A tyrosine on a loop of the target marks this binding site, with a cluster of aspartates to one side and a hydrophobic patch to the other. The target is a polymerase nucleotidyl transferase domain-containing protein from Pseudomonadota, and the binder is a nanobody. Every structure and binding outcome here is computed, not measured.

Target sequence: MPELALERLDMQPQHLALLRELLHQHLPQAEVWAYGSRVNGDGHEASDLDLVVRQPADPKQETPALWEMKEALVESNLPIRVDVVDWAHIPASFHREIERAYVVVQTGSGDA

Starting nanobody, numbered sequentially along the chain: DVQLVESGGGLVQPGGSLRLSCAASGDTSGINRTGWYRQAPGKQRELVATILIDGSTQYADSVKGRFTISRDNAKNTVYLQMNSLRPEDTAVYYCNAKVIQPGLGFSYYWGQGTLVTVSS

The predicted pose of the binder on its target:
């Protein structure tokens, strides 16, 4: 199953709540997935948080204002290094790796 | 596996420039992040700059405006252009790659390092 339940994301609830608030405030229309060590059971408190942002209507389009969201993460109290990449700017082989297992953090389609 | 080989280190006077190269070989298609770290004698290894698979970059505050990380995908090589070098930039510089693996984890690979000495 490529999409995993939110409970599979290895992240303290207060940190997840802060992350989701920042994503919704800055990128309310973007779909955001988590992948990597915090999703596959290899996570620990010092692990990076790996995110990819997608435009749900057209995943080939870059996400505007991604720079502003990254700045908000740096300025926040979130004590985790966050690597954020734009789905539109990564190769198809990497799309396939992410699609093997991910957690949806934000759907982006106005479901907020 | 991924192998990383750094080059371009050397002795340079304050105010000078160097360009470091990190050539990647092996299974490079899964590289998520490549970064430069440095370690001065008696100090902990510290982040200098990173470049992610989507091309976005991040720098340590101490090098912003002086160092530039870049990538040539055709050569599987990441560069660190170091300008306006200072004695405190003296360190062994290491390349690191964060690589996504089958089974959805990350493995981390390090080069052996290249020495940069900034001295009058």

That tyrosine, target Tyr35, meets the binder's Asn32 in CDR1 and its Ile100 and Phe106 in CDR3. Binder Arg33 and Lys98 form salt bridges within the target's cluster of Asp48, Asp50 and Asp83, while CDR2 covers target Val85, His89, Ile90, Pro91 and Phe94. Each step makes one or more swaps in the template, the best design so far, and is judged against it.

## Step 1: N32I

With N32I in CDR1, predicted affinity falls. Binder Asn32 hydrogen-bonds to target Tyr35 and rests against target Phe94. Isoleucine's side chain cannot make that bond, a likely cause, although the variant's placement is too uncertain to show its new contacts.

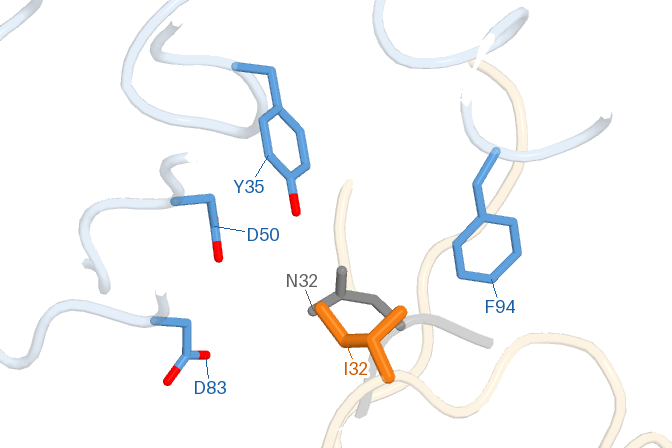
N32I near target Tyr35 and Phe94, with the old side chain gray, the new one orange and target residues blue. Each close-up shows one of several predicted models, with close polar atoms joined by dashes; some don't hold up in repeat predictions, and the text doesn't count them.

## Step 2: D54Q + K98H + Y108F

D54Q + K98H + Y108F sends computed binding sharply down. In the template, Asp54 hydrogen-bonds to the backbone of target Asp86, Lys98 pairs with the target's aspartate cluster, and Tyr108 grazes target Asp48. A shorter, mostly neutral histidine probably cannot replace lysine's salt bridges, but the swaps are not separated and no reliable complex emerges.

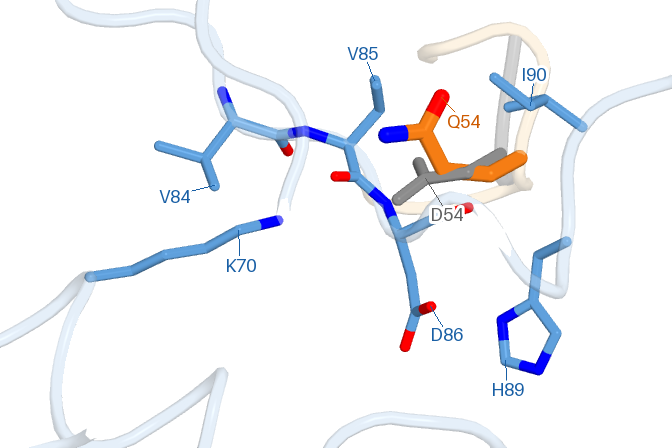
D54Q overlaid on the template's pose, beside target Val85, Asp86 and His89.

## Step 3: R33Y + I53L + F106L

Predicted affinity is much lower with R33Y + I53L + F106L. Binder Arg33 supplies a charge for target Asp48 and Asp83 that tyrosine lacks. The leucines reshape binder Ile53, on the hydrophobic patch, and Phe106, which lies against target Tyr35, Gly36 and Asp50. Without a dependable structure, any of these could be responsible.

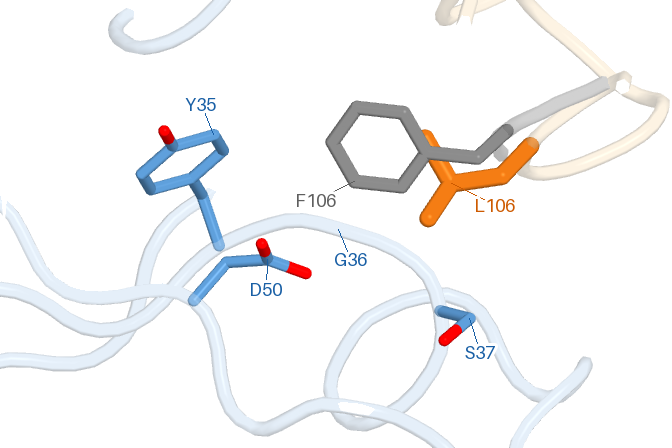
F106L overlaid on the template's pose, near target Tyr35, Gly36 and Asp50.

## Step 4: Y108E

Computed binding goes down with Y108E in CDR3. Binder Tyr108 only brushes target Asp48, so little direct contact is at stake. Bringing a carboxylate near that aspartate may be unfavorable in this loop, though the model cannot place the variant securely.

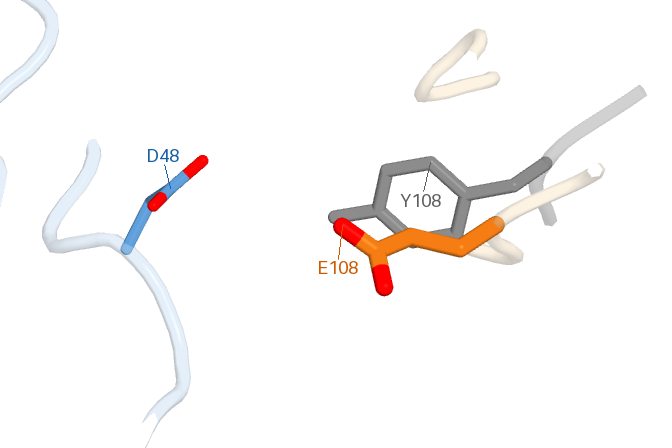
Y108E beside target Asp48.

## Step 5: I53T

After I53T in CDR2, predicted affinity falls steeply. Binder Ile53 nestles against target Ile90, Pro91 and Phe94. Threonine keeps the branched shape but is smaller and carries a hydroxyl, which presumably suits this nonpolar surface poorly. Its own contacts remain unresolved.

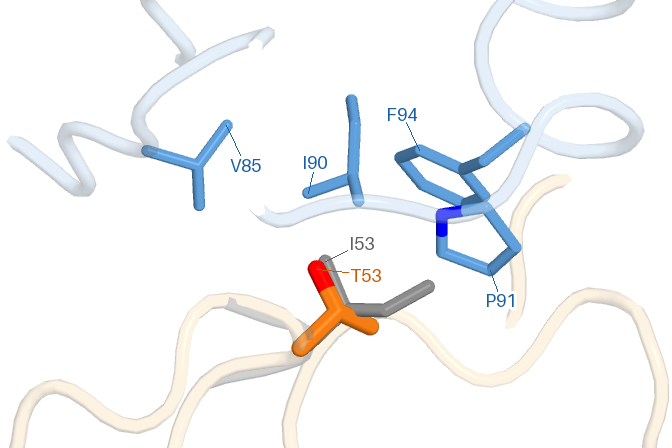
I53T overlaid on the template's pose, facing target Ile90, Pro91 and Phe94.

## Step 6: L52V

L52V leaves predicted affinity far lower. Binder Leu52 lies across Asp83 and Val85 on a target strand, and the variant finds no convincing fit. Valine is also hydrophobic, so the likely problem is its shorter reach or different branching. Even a conservative swap can be costly.

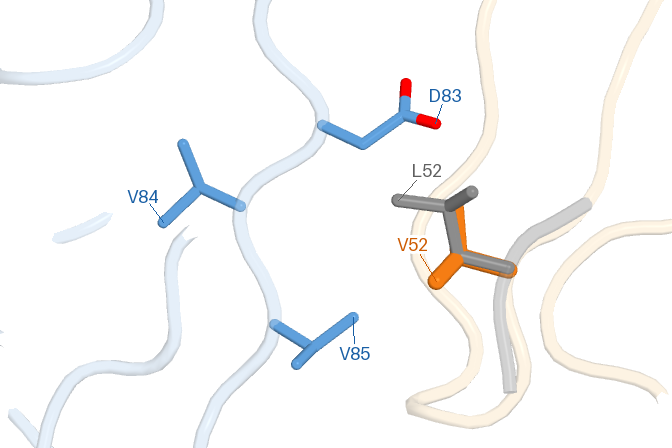
L52V overlaid on the template's pose, along target Asp83, Val84 and Val85.

## Step 7: N32D

With N32D, computed binding goes down a long way. Aspartate nearly matches the shape of binder Asn32, the hydrogen-bond partner of target Tyr35, but loses the amide donor and adds negative charge near the target's acidic cluster. Either could explain the loss, and there is no trustworthy pose to tell them apart.

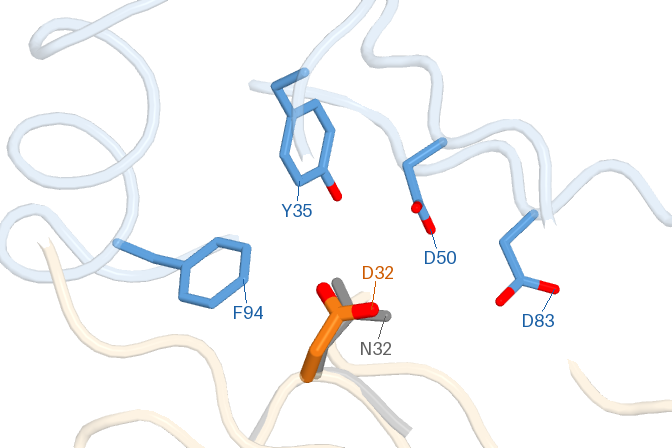
N32D overlaid on the template's pose, with target Tyr35, Asp50, Asp83 and Phe94.

## Step 8: T50D + D54I + G105N

Predicted affinity falls heavily with T50D + D54I + G105N. Beforehand, binder Thr50 hydrogen-bonds to target Arg81, and binder Gly105 skims target Asn40. Isoleucine cannot reproduce the bond from binder Asp54 to the target backbone, which makes it one suspect, but the new contacts are unknown and the other swaps may contribute.

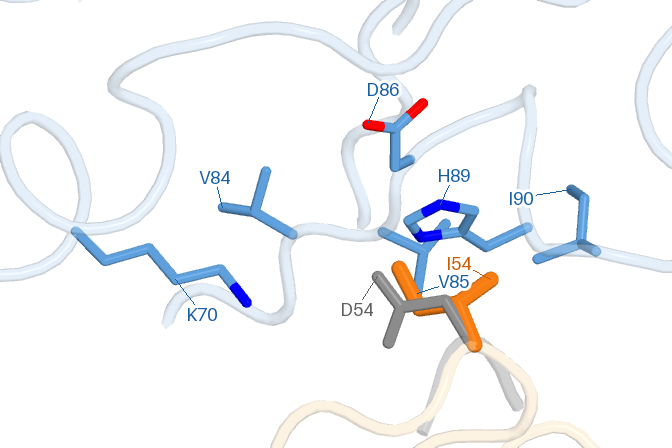
D54I overlaid on the template's pose, near target Val85, Asp86 and His89.

## Step 9: D54L

D54L takes computed binding far down. Binder Asp54 sits against target Val85 and His89 while bonding to the backbone of target Asp86. Leucine could offer packing but no side-chain hydrogen bond. Although the variant has no clear placement, this isolated swap suggests that the small polar group matters.

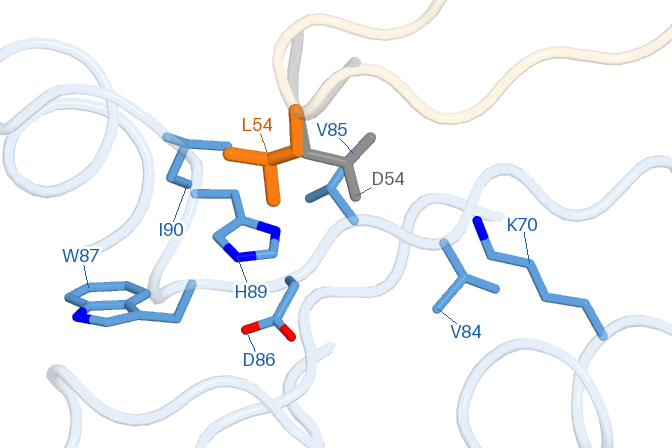
D54L overlaid on the template's pose, beside target Val85, Asp86 and His89.

## Step 10: D54Q + S56D + L104F

For D54Q + S56D + L104F, predicted affinity is much lower. In the template, Ser56 hydrogen-bonds to target Lys70, and the Leu104 backbone bonds to target Asn40. An aspartate might pair with that lysine, but no reliable model shows it. Every variant replacing binder Asp54 fares badly, hinting that the longer, neutral glutamine is part of the problem.

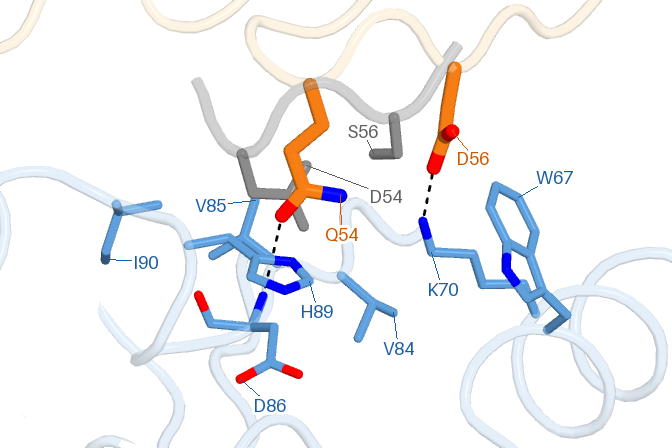
D54Q + S56D near target Lys70, Val85, Asp86 and His89.

## Step 11: N32D + R33Y + F106Y

Computed binding goes down sharply with N32D + R33Y + F106Y. N32D is already damaging alone, and R33Y removes the charge that pairs with target Asp48 and Asp83, so CDR1 probably becomes too negative for this surface. The complex is uncertain, and the effect of the hydroxyl added at binder position 106 cannot be separated. The starting design remains the template.

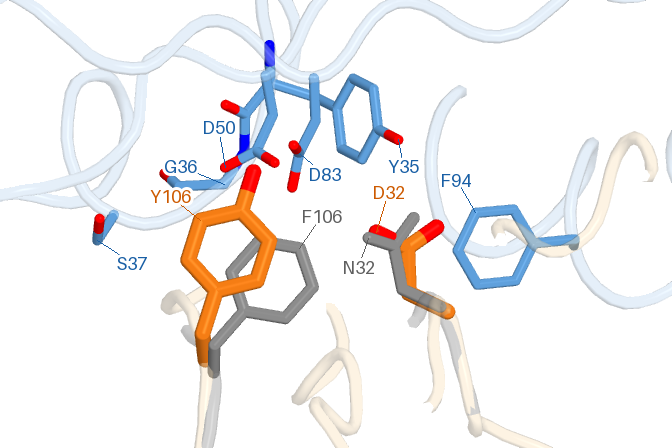
F106Y + N32D overlaid on the template's pose, around target Tyr35, Asp50 and Phe94.

## Step 12: F106T

With F106T in CDR3, predicted affinity rises. Binder Phe106 presses on target Tyr35, Gly36 and Asp50, whereas threonine just reaches target Ser37. Binder Ile100 also loses its contact with target Glu97. These reduced contacts do not explain the gain, though a small polar residue may be easier to accommodate beside an aspartate. This variant becomes the template.

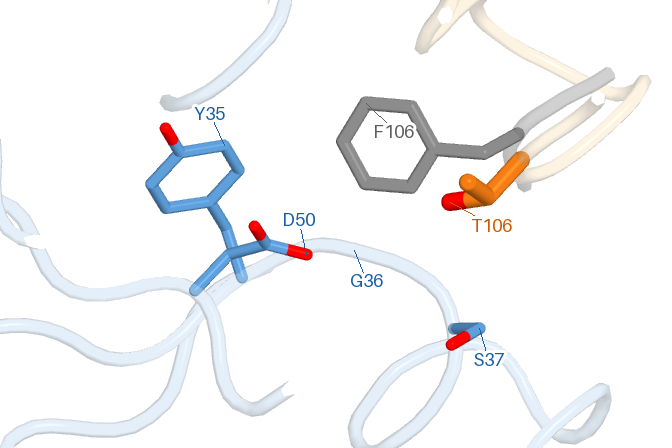
F106T beside target Tyr35, Gly36, Ser37 and Asp50.

## Step 13: Y108E

On the new template, Y108E makes predicted affinity fall steeply. Binder Tyr108 now hydrogen-bonds to target Asp48, and glutamate would trade that donor for a like charge. The variant cannot be placed with confidence, but having a bond to lose may explain why the penalty exceeds that in step 4.

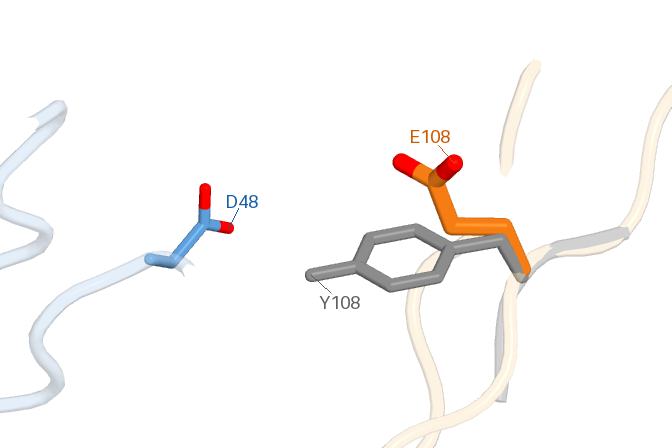
Y108E overlaid on the template's pose, next to target Asp48.

## Step 14: G30L

Computed binding goes up with G30L in CDR1. Binder Gly30 makes only glancing contact with target Phe94, while leucine reaches Glu97 on the target helix and packs against it. The gain plausibly comes from covering more surface, since even glutamate offers a nonpolar stretch of side chain. Leu30 joins the template.

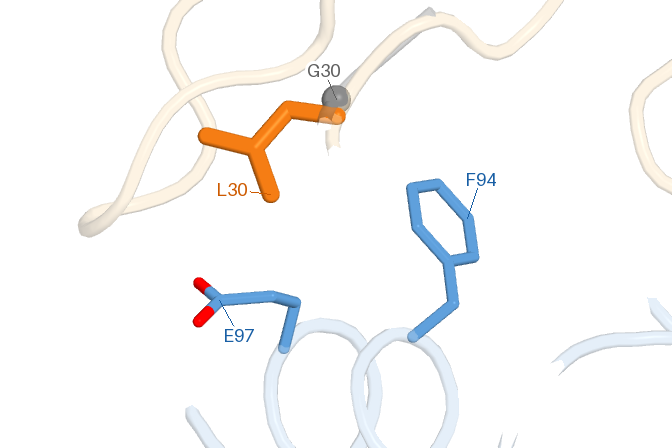
G30L beside target Phe94 and Glu97.

## Step 15: N32I

When N32I is made in this template, predicted affinity is lower. Isoleucine packs against target Tyr35 and Phe94, and binder Lys98 gains packing on target Asp48, but asparagine's hydrogen bond to Tyr35 is gone. Together with step 1, this suggests that extra packing does not repay the lost bond. The binder keeps Asn32.

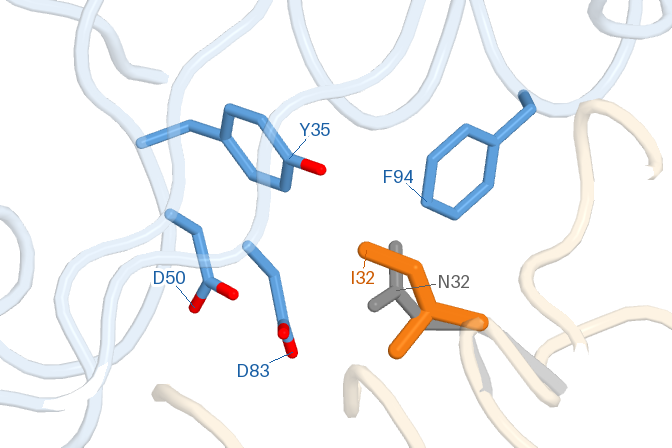
N32I among target Tyr35, Asp50, Asp83 and Phe94.

## Step 16: I100L + S107P + Y108E

Predicted affinity rises with I100L + S107P + Y108E. Binder Leu100 retains isoleucine's contacts with target Tyr35 and Phe94 and adds target Glu97. Binder Pro107, like the serine before it, has no consistent partner, and Glu108 replaces the bond to target Asp48 with a nearby like charge. Elsewhere, binder Thr106 now hydrogen-bonds to target Ser37 through both backbone and side chain, and the binder's framework Tyr37 bonds to target Arg81.

Proline may stiffen CDR3 in a useful shape, or leucine may fit better, but no swap can be credited individually. Since Y108E hurts alone, it may merely be tolerated here. All three pass into the template.

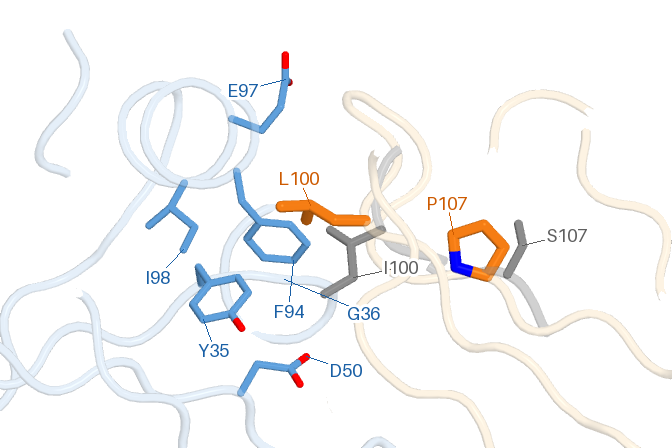
I100L + S107P with target Tyr35, Phe94 and Glu97.

## Step 17: L100Y

L100Y brings computed binding down. Tyrosine keeps leucine's partners, adds packing on target Gly36 and Ile98, and hydrogen-bonds to the backbone of target Glu97. However, binder Thr106 loses its bonds to target Ser37. The larger ring seems to gain local contacts at the expense of the rest of the loop, so Leu100 stays.

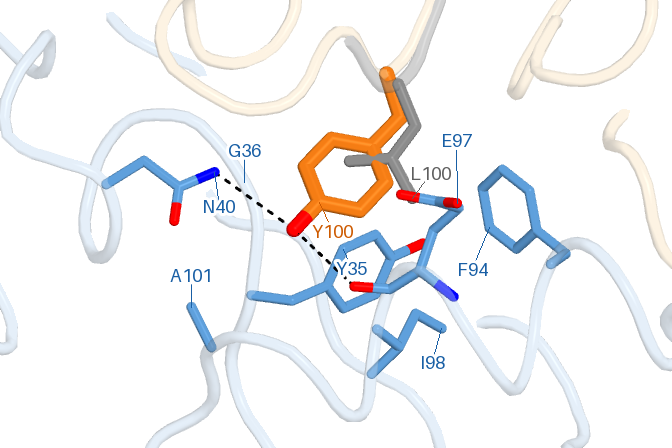
L100Y among target Tyr35, Gly36, Phe94, Glu97 and Ile98.

## Step 18: L30F

With L30F, predicted affinity is essentially unchanged. Binder Leu30 by now touches both Phe94 and Glu97 of the target, and phenylalanine extends that contact to target Ser93. The position appears to have room for a ring without profiting from it, and the template keeps leucine.

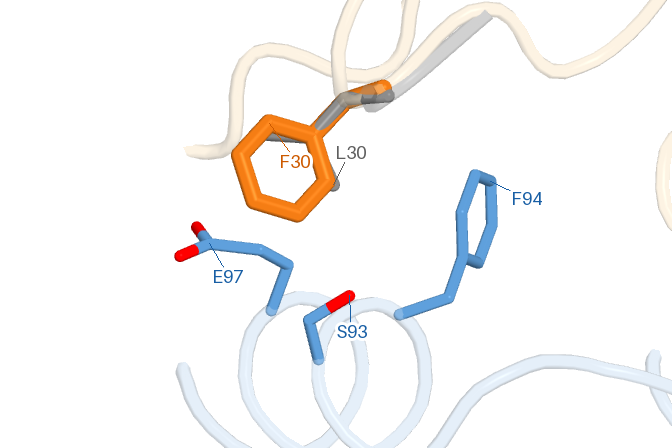
L30F beside target Ser93, Phe94 and Glu97.

## What this target wants

The best design is the one from step 16, carrying G30L + I100L + F106T + S107P + Y108E. Its predicted affinity is far higher than that of the starting nanobody, and its interface is modelled with confidence.

Final sequence: DVQLVESGGGLVQPGGSLRLSCAASGDTSLINRTGWYRQAPGKQRELVATILIDGSTQYADSVKGRFTISRDNAKNTVYLQMNSLRPEDTAVYYCNAKVLQPGLGTPEYWGQGTLVTVSS

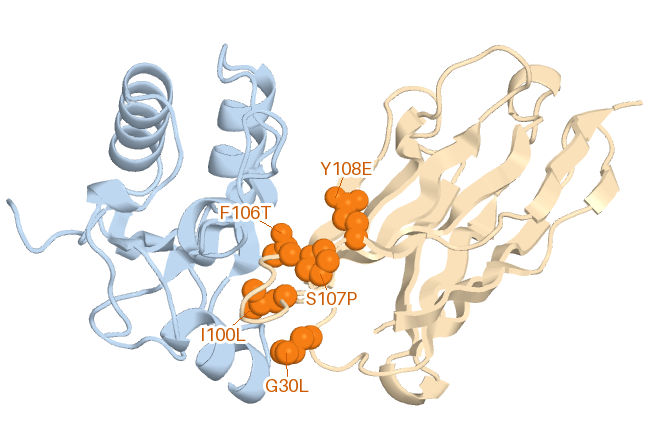
The final complex, with the target pale blue, the binder pale orange and side chains that differ from the start as orange spheres.

The predictions favor a binder that meets the target's aspartate cluster with positive charge, here Arg33 and Lys98, although neither is changed in isolation. Against the target strand and hydrophobic patch, they favor a closely fitted CDR2: nonpolar Leu52 and Ile53, with Asp54 bonding to the target backbone. Target Tyr35 is best served by the neutral amide of binder Asn32.

Around this core, the models prefer a sizeable hydrophobic side chain at binder position 30, leucine over tyrosine at 100, and a small polar threonine at 106 that can bond to target Ser37. Binder Ser56 and Tyr37 add hydrogen bonds to target Lys70 and Arg81, respectively.

The predictions argue against shrinking the CDR2 hydrophobic residues, trading the hydrogen bonds at binder positions 32 and 54 for nonpolar bulk, or placing an acid at 32. They accept glutamate at binder position 108 only alongside the swaps at 100 and 107, so those CDR3 changes are best carried as a set.